The target is a recombinase zinc beta ribbon domain-containing protein from Bacillota.

Target sequence: MSLLKGLIYCSKCGKKHKFKKRAKKHTYVCSTYDNYGANHCSRNQINEDEVLWLISGHFNIFEDEIDRSFIQDNISKIIGNPESEEVKVIYKNGEESIYSSSLIIR

Starting minibinder: VNERYVAAALVQIAEILELAQGRAVSERFLERRFERLSRMSREEARRRLRRMLDRLERLYGDSAAFRAHRRRLEETIEGV

In silico complex, binder last:
Amino acid sequence: MSLLKGLIYCSKCGKKHKFKKRAKKHTYVCSTYDNYGANHCSRNQINEDEVLWLISGHFNIFEDEIDRSFIQDNISKIIGNPESEEVKVIYKNGEESIYSSSLIIR
Amino acid sequence: VNERYVAAALVQIAEILELAQGRAVSERFLERRFERLSRMSREEARRRLRRMLDRLERLYGDSAAFRAHRRRLEETIEGV
Repeated sequence: MSLLKGLIYCSKCGKKHKFKKRAKKHTYVCSTYDNYGANHCSRNQINEDEVLWLISGHFNIFEDEIDRSFIQDNISKIIGNPESEEVKVIYKNGEESIYSSSLIIR
Repeated sequence: VNERYVAAALVQIAEILELAQGRAVSERFLERRFERLSRMSREEARRRLRRMLDRLERLYGDSAAFRAHRRRLEETIEGV
């Protein structure tokens, strides 16, 4: 199930991300990149599970307590910045959470 | 549950997340999870921690740094 579908935007081009399932990973990539290639935008891949960790920390709940209804009730939008490698979650109450998507752990 | 093992598992999970996401995990996040897990049966607490480990495996299973942490975390969860 794609919990974050329709909520993720690319900060470079302003377009929404598309859901991509690879094996068991739920990921989202910039739709401009996906449609037109690297000459038009960056892949800007965002992993659903990393976003869920961030959201779970904001609400002090376990990740498996987050379903689509919870997301729709509490999340305004998510912005991925492919240049800084940061992901920002904007909540409906105006609060924000941010993390770096850099792959320090390999 | 063995609270020492619960705390150790959460610290290890937090360390992996801090490395992966470039930010510290809050003390409140750790305290809330510790409180909730400590009130669960041993089997429920292990199930919850195993789900967290499975999520980390999905994200970082190809990472050598994660694989170095995975075995210790599994052993810690088994001690809960």

All structures and binding outcomes here are computed predictions, and none comes from an experiment.

The first variant is Ala64Tyr, at a binder position in helix 4 with no steady target contact. The swap is predicted to be damaging. The tyrosine finds no partner either, while binder Gln21 loses its contacts with target Glu50, Tyr99 and Ser100, a distant effect with no evident cause.

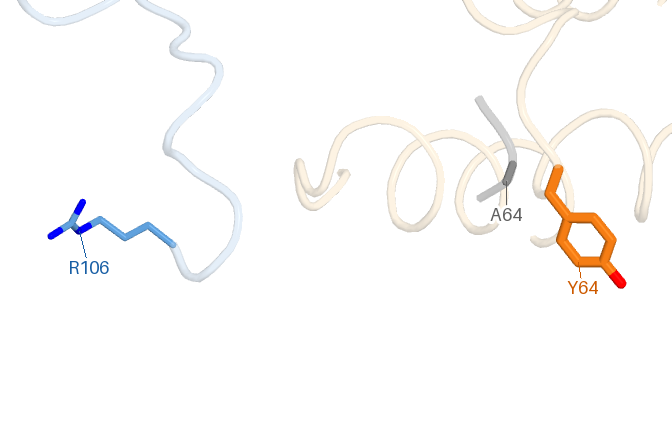
Ala64Tyr near target Arg106, with the old side chain gray, the new one orange and target residues blue. Only one of the repeated predictions is pictured each time, with dashes for its possible hydrogen bonds; the description keeps to bonds found in a majority of the models.

Arg36Gln changes a helix 2 arginine that rests against target Phe62 and forms a salt bridge with Glu65. This is expected to hurt badly, and the binder can no longer be placed with confidence. Glutamine probably lacks the reach and charge to replace arginine here.

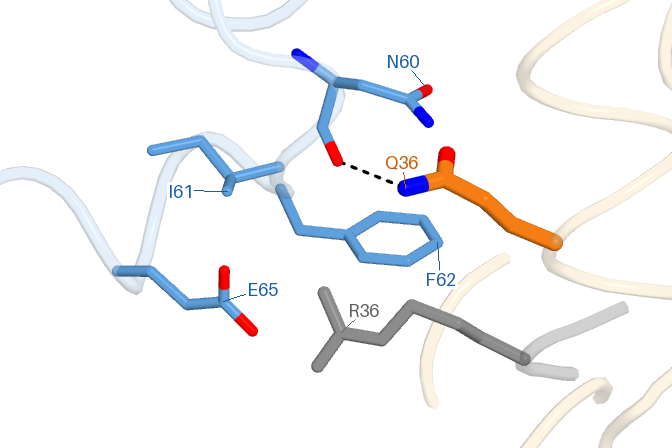
Arg36Gln with target Asn60, Ile61, Phe62 and Glu65.

Ala20Val and Leu59Lys come together. Binder Ala20 touches target Ile105, and Leu59 lies against Asn47, Asp49 and Glu50. The pair is predicted to be severely damaging, with no reliable pose. Valine may crowd a close fit, or lysine may pack less well than leucine despite the nearby acids.

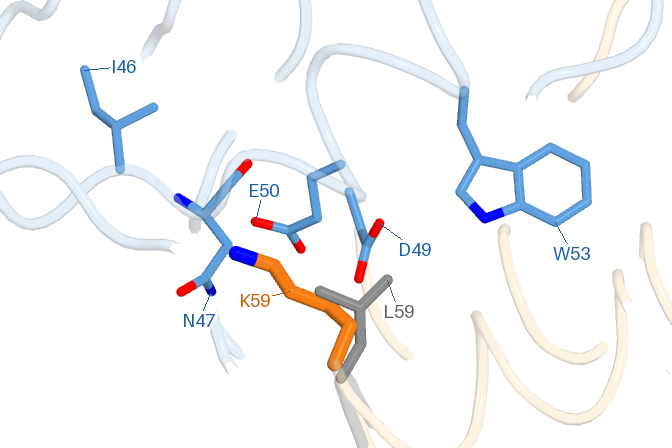
Leu59Lys, laid onto the earlier pose, with target Asn47, Asp49, Glu50 and Trp53.

Arg36Glu reverses the charge of the binder arginine that meets target Phe62 and Glu65. Again the swap is expected to hurt badly, leaving the pose uncertain. An acid would presumably repel Glu65, though neutral glutamine also does poorly, so losing the arginine may be enough.

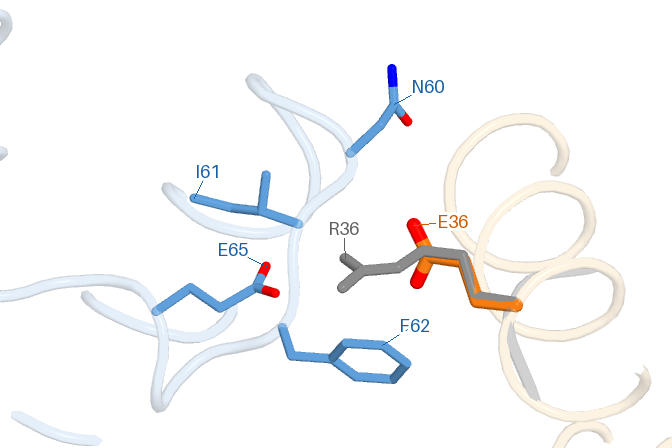
Arg36Glu, laid onto the earlier pose, with target Asn60, Ile61, Phe62 and Glu65.

The next variant combines Gln21Leu and Arg33Gln. Binder Gln21 touches target Tyr99 and hydrogen-bonds to the backbones of Glu50 and Ser100. Arg33 hydrogen-bonds to target Ser56 and the Ile61 backbone, touches Phe62 and pairs with Glu63. The combination is predicted to be damaging. Leu21 lies against Glu50 and Tyr99, while Gln33 keeps only Ile61 and Phe62. The lost polar contacts may matter, but neither swap can be blamed individually.

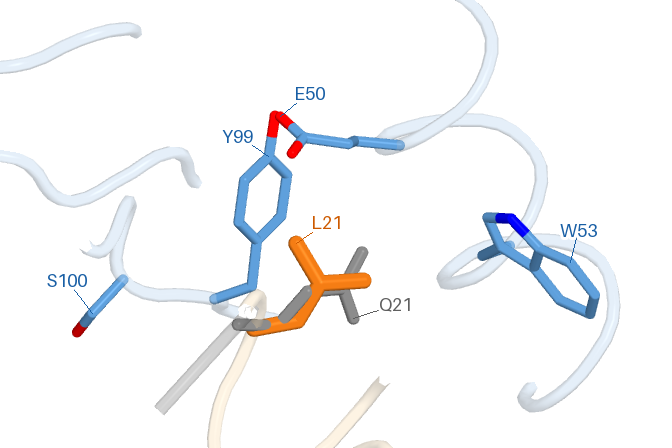
Gln21Leu with target Glu50, Trp53, Tyr99 and Ser100.

Arg55Glu alters a helix 3 arginine that pairs with target Asp49 and leans on Trp53 and Glu63. The predicted damage is large. The salt bridge disappears and the new carboxylate sits close to target Glu63, so repulsion is a likely cause.

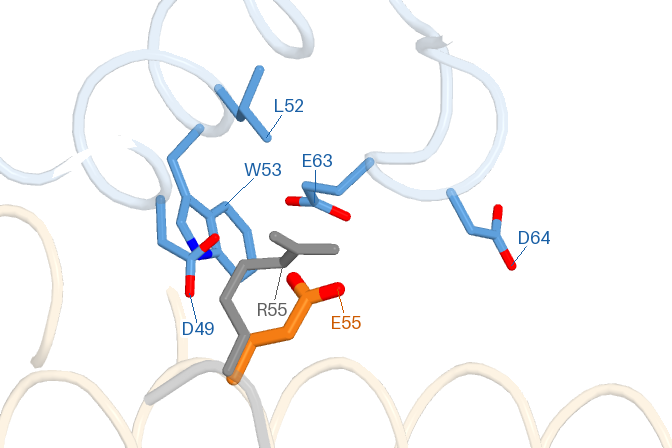
Arg55Glu with target Asp49, Trp53, Glu63 and Asp64.

Ser26Ala and Arg33Asn both fall in binder helix 2, where Ser26 has no steady partner and Arg33 engages target Ser56, Ile61, Phe62 and Glu63. Together they are predicted to be advantageous, and this variant becomes the current lead. Ala26 makes no lasting contact and Asn33 only grazes Phe62, but binder Arg28 gains a hydrogen bond to the backbone of target Gly57. Alanine may stabilize the helix, or the shorter residue 33 may let it settle differently.

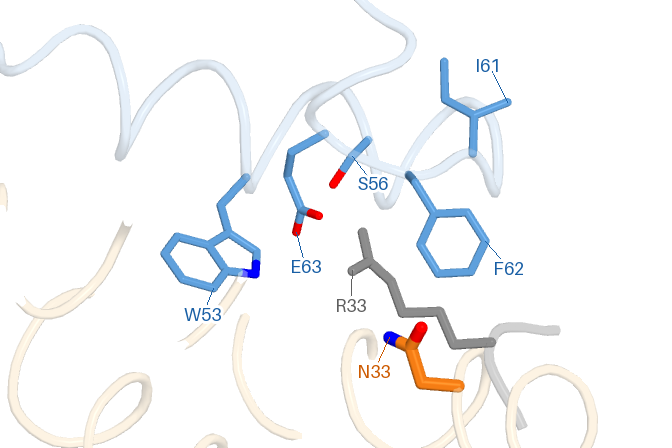
Arg33Asn with target Ser56, Ile61, Phe62 and Glu63.

On this background, Arg55Glu is paired with Ser63Glu. Binder Arg55 still meets target Asp49, Trp53 and Glu63, and loop residue Ser63 touches Ile105 and hydrogen-bonds to the Arg106 backbone. The variant is expected to hurt greatly. The binder's new Glu63 stays against Ile105 and Arg106 without that bond. Its Glu55 loses Asp49 and again lies near target Glu63, suggesting the same repulsion as before.

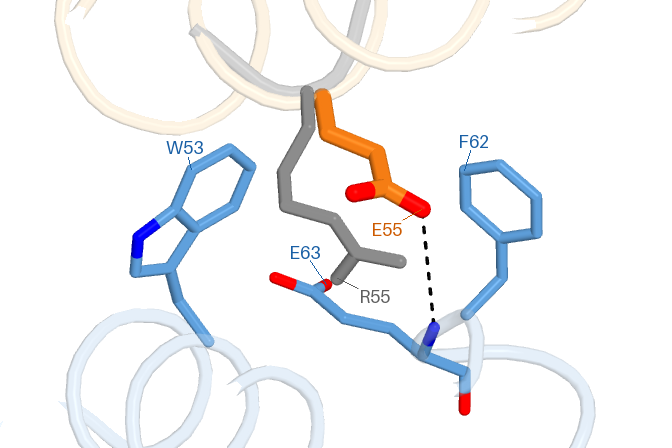
Arg55Glu, with the old binder laid onto the new pose, beside target Trp53, Phe62 and Glu63.

Ile16Val and Phe29Tyr change binder residues that contact target Ile105 and Trp53, respectively. They are predicted to be tolerated, with no clear gain, so neither is kept. Val16 only brushes Ile105, and Tyr29 gives up Trp53 for a faint contact with target Glu63. Neither original contact seems indispensable.

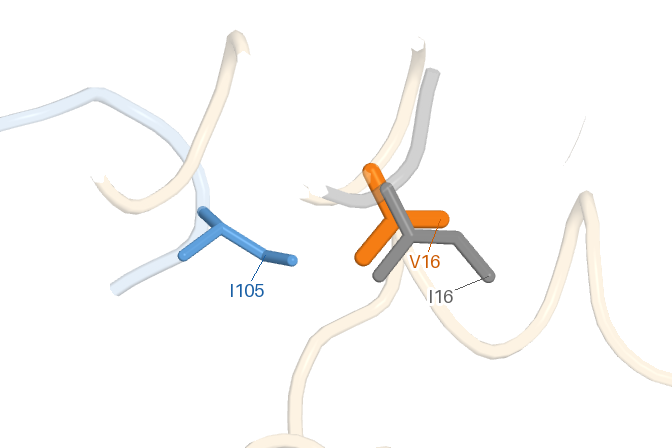
Ile16Val with target Ile105.

Arg28Lys replaces the binder arginine that lies against target Gly57 and hydrogen-bonds to its backbone. The swap is expected to hurt. Lysine still touches Gly57 without the bond, and binder Ser63 and Ala65 lose their hydrogen bonds to the backbone of target Arg106. Those distant losses may matter as much as the local one.

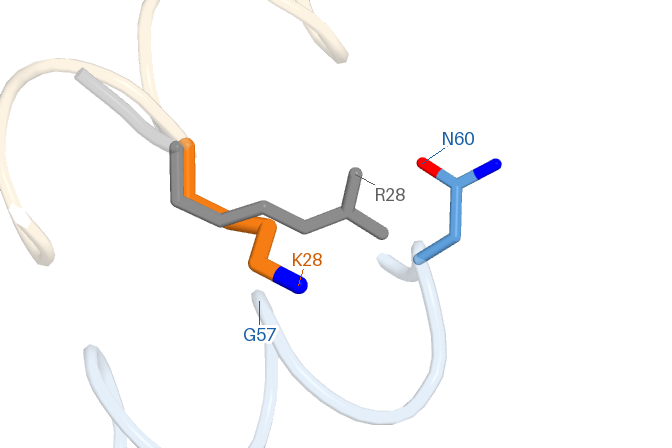
Arg28Lys with target Gly57 and Asn60.

Arg32Gln shortens a helix 2 side chain that, in the current lead, touches target Gly57 and Asn60, hydrogen-bonds to Ser56 and the Ile61 backbone, and pairs with Glu63. This is predicted to help, and the variant takes over as the current lead. Gln32 stays against Gly57 and Asn60 and hydrogen-bonds to the Gly57 backbone. A compact amide may suit this stretch of backbone well enough to outweigh the lost salt bridge.

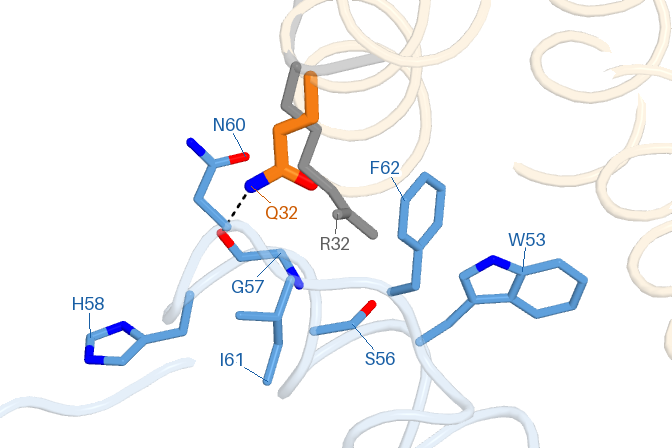
Arg32Gln with target Ser56, Gly57, Asn60 and Ile61.

Leu19Phe arrives with Tyr60Leu. Binder Leu19 lightly contacts target Leu103 and Ile104, while Tyr60 lies against Glu50 and Ile105 and hydrogen-bonds to Glu50. The pair is predicted to be very damaging, and no dependable pose emerges. Leucine cannot supply the tyrosine's hydrogen bond, though the bulkier Phe19 could also be responsible.

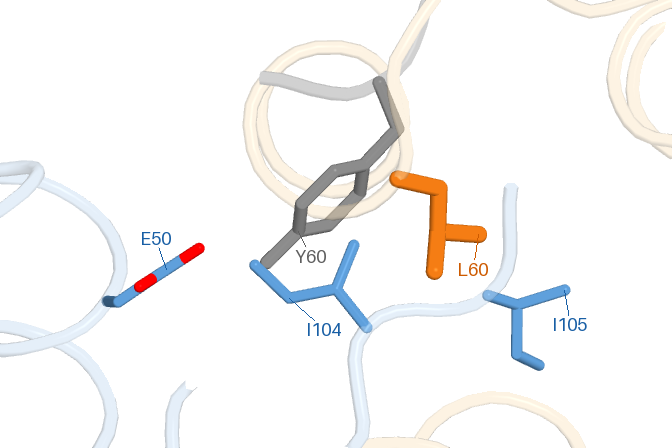
Tyr60Leu with target Glu50, Ile104 and Ile105.

Arg48Val and Tyr60Met both affect binder helix 3, where Arg48 touches target Phe62 and pairs with Asp64, and Tyr60 spans Glu50 and Ile105. These swaps are expected to hurt severely, again leaving the binder's placement unresolved. Each removes a polar link to a target acid, and either loss might explain the result.

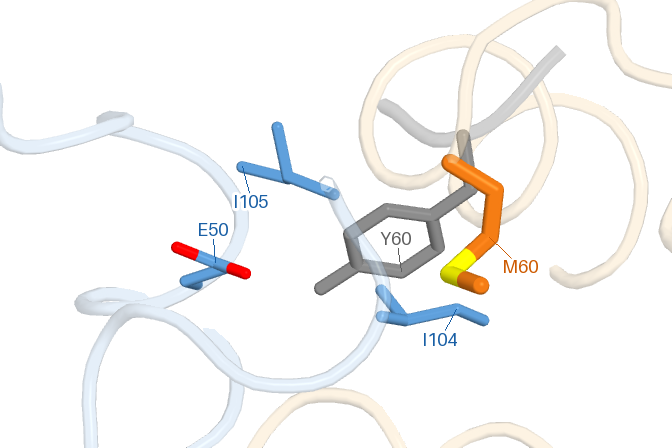
Tyr60Met, laid onto the earlier pose, with target Glu50, Ile104 and Ile105.

Arg28Lys returns, now alongside Gln32, with binder Arg28 still hydrogen-bonded to the backbone of target Gly57. Here it is predicted to be tolerated, and the current lead stands. Lysine again touches Gly57 without the bond, but binder Arg36 gains a hydrogen bond to target Asn60, and Ser63 one to the Ile105 backbone. The cost of this swap seems to depend on the surrounding interface.

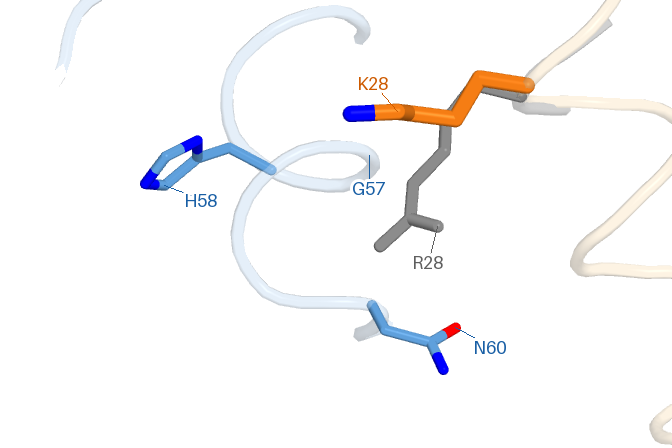
Arg28Lys with target Gly57, His58 and Asn60.

Gln21Leu now comes alone, replacing the helix 1 glutamine that touches target Glu50 and Tyr99 and hydrogen-bonds to the Glu50 and Ser100 backbones. It is predicted to be strongly advantageous and joins the current lead. Leu21 loses those bonds but nestles against Glu50, Tyr99 and also Trp53. Binder Met52 gains contact with Trp53 too, and Arg51 pairs with target Glu63. Hydrophobic packing among the aromatic rings probably drives the gain. In the earlier variant with Arg33Gln, where helix 2 differed, the leucine did not reach Trp53.

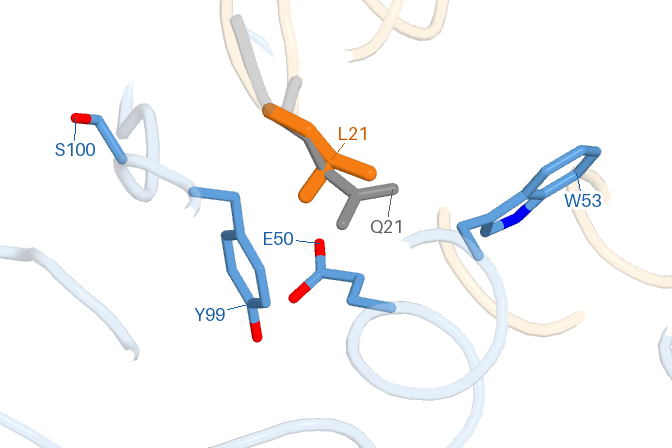
Gln21Leu with target Glu50, Trp53, Tyr99 and Ser100.

Ile13Leu and Phe29His change two binder neighbors of target Trp53, which Ile13 skims and Phe29 rests against. The variant is expected to hurt. Leu13 remains marginal, while His29 keeps Trp53 and hydrogen-bonds to its backbone and to Ser56. However, binder Arg55 loses Trp53 and Arg51 loses target Glu63, which may outweigh the new bonds.

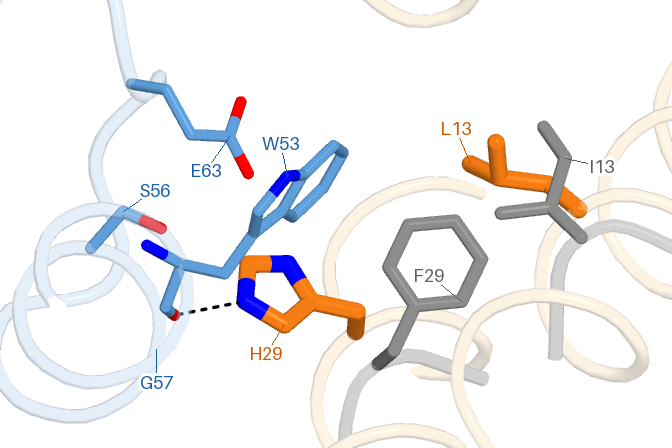
Phe29His and Ile13Leu with target Trp53, Ser56, Gly57 and Glu63.

Arg36Lys is combined with Tyr60Asn. Binder Arg36 now hydrogen-bonds to target Asn60 and touches Phe62, and Tyr60 still holds Glu50 and Ile105. Predicted binding suffers greatly. Lys36 preserves the arginine's contacts, whereas the binder's new asparagine touches Ile105 and bonds to its backbone but loses Glu50. That points toward the missing tyrosine, without isolating it.

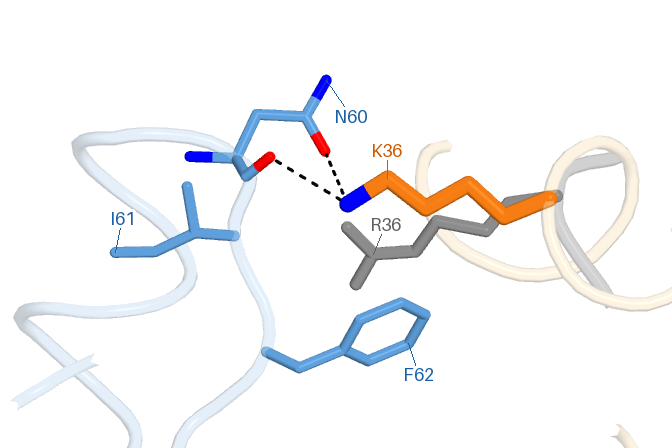
Arg36Lys with target Asn60, Ile61 and Phe62.

The best design overall carries Gln21Leu, Ser26Ala, Arg32Gln and Arg33Asn. It is predicted to bind far better than the starting design, with a confidently modelled interface.

Final sequence: VNERYVAAALVQIAEILELALGRAVAERFLEQNFERLSRMSREEARRRLRRMLDRLERLYGDSAAFRAHRRRLEETIEGV

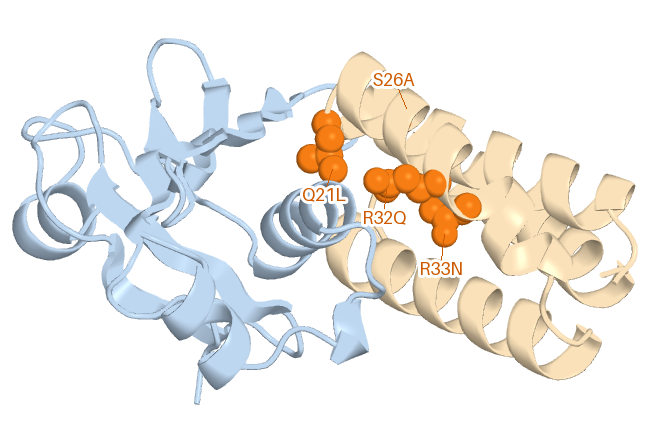
The final complex, with the target pale blue, the binder pale orange and side chains that differ from the start as orange spheres.

The predictions favor a hydrophobic surround for target Trp53, supplied by binder Leu17, Leu21, Phe29, Met52 and Leu56, with Leu21 also reaching Tyr99. Target Phe62 is covered by binder Leu37, Met40 and the long side chains of Arg36 and Arg48, and target Ile105 by Leu19, Ala20, Tyr60, Ser63 and Ala65. The target's acidic Asp49, Glu63 and Asp64 are met by binder arginines 48, 51, 55 and 58, of which Arg55 has the clearest support.

In binder helix 2, the predictions prefer glutamine at 32 and the Ala26 and Asn33 pair, while position 36 appears to need a long, positive side chain. They argue against glutamate at 36 or 55, glutamine at 36 and tyrosine at 64, and against combining Val20 with Lys59. They also favor keeping binder Tyr60 between target Glu50 and Ile105, since every variant that replaces it fares much worse, although each carries a second swap.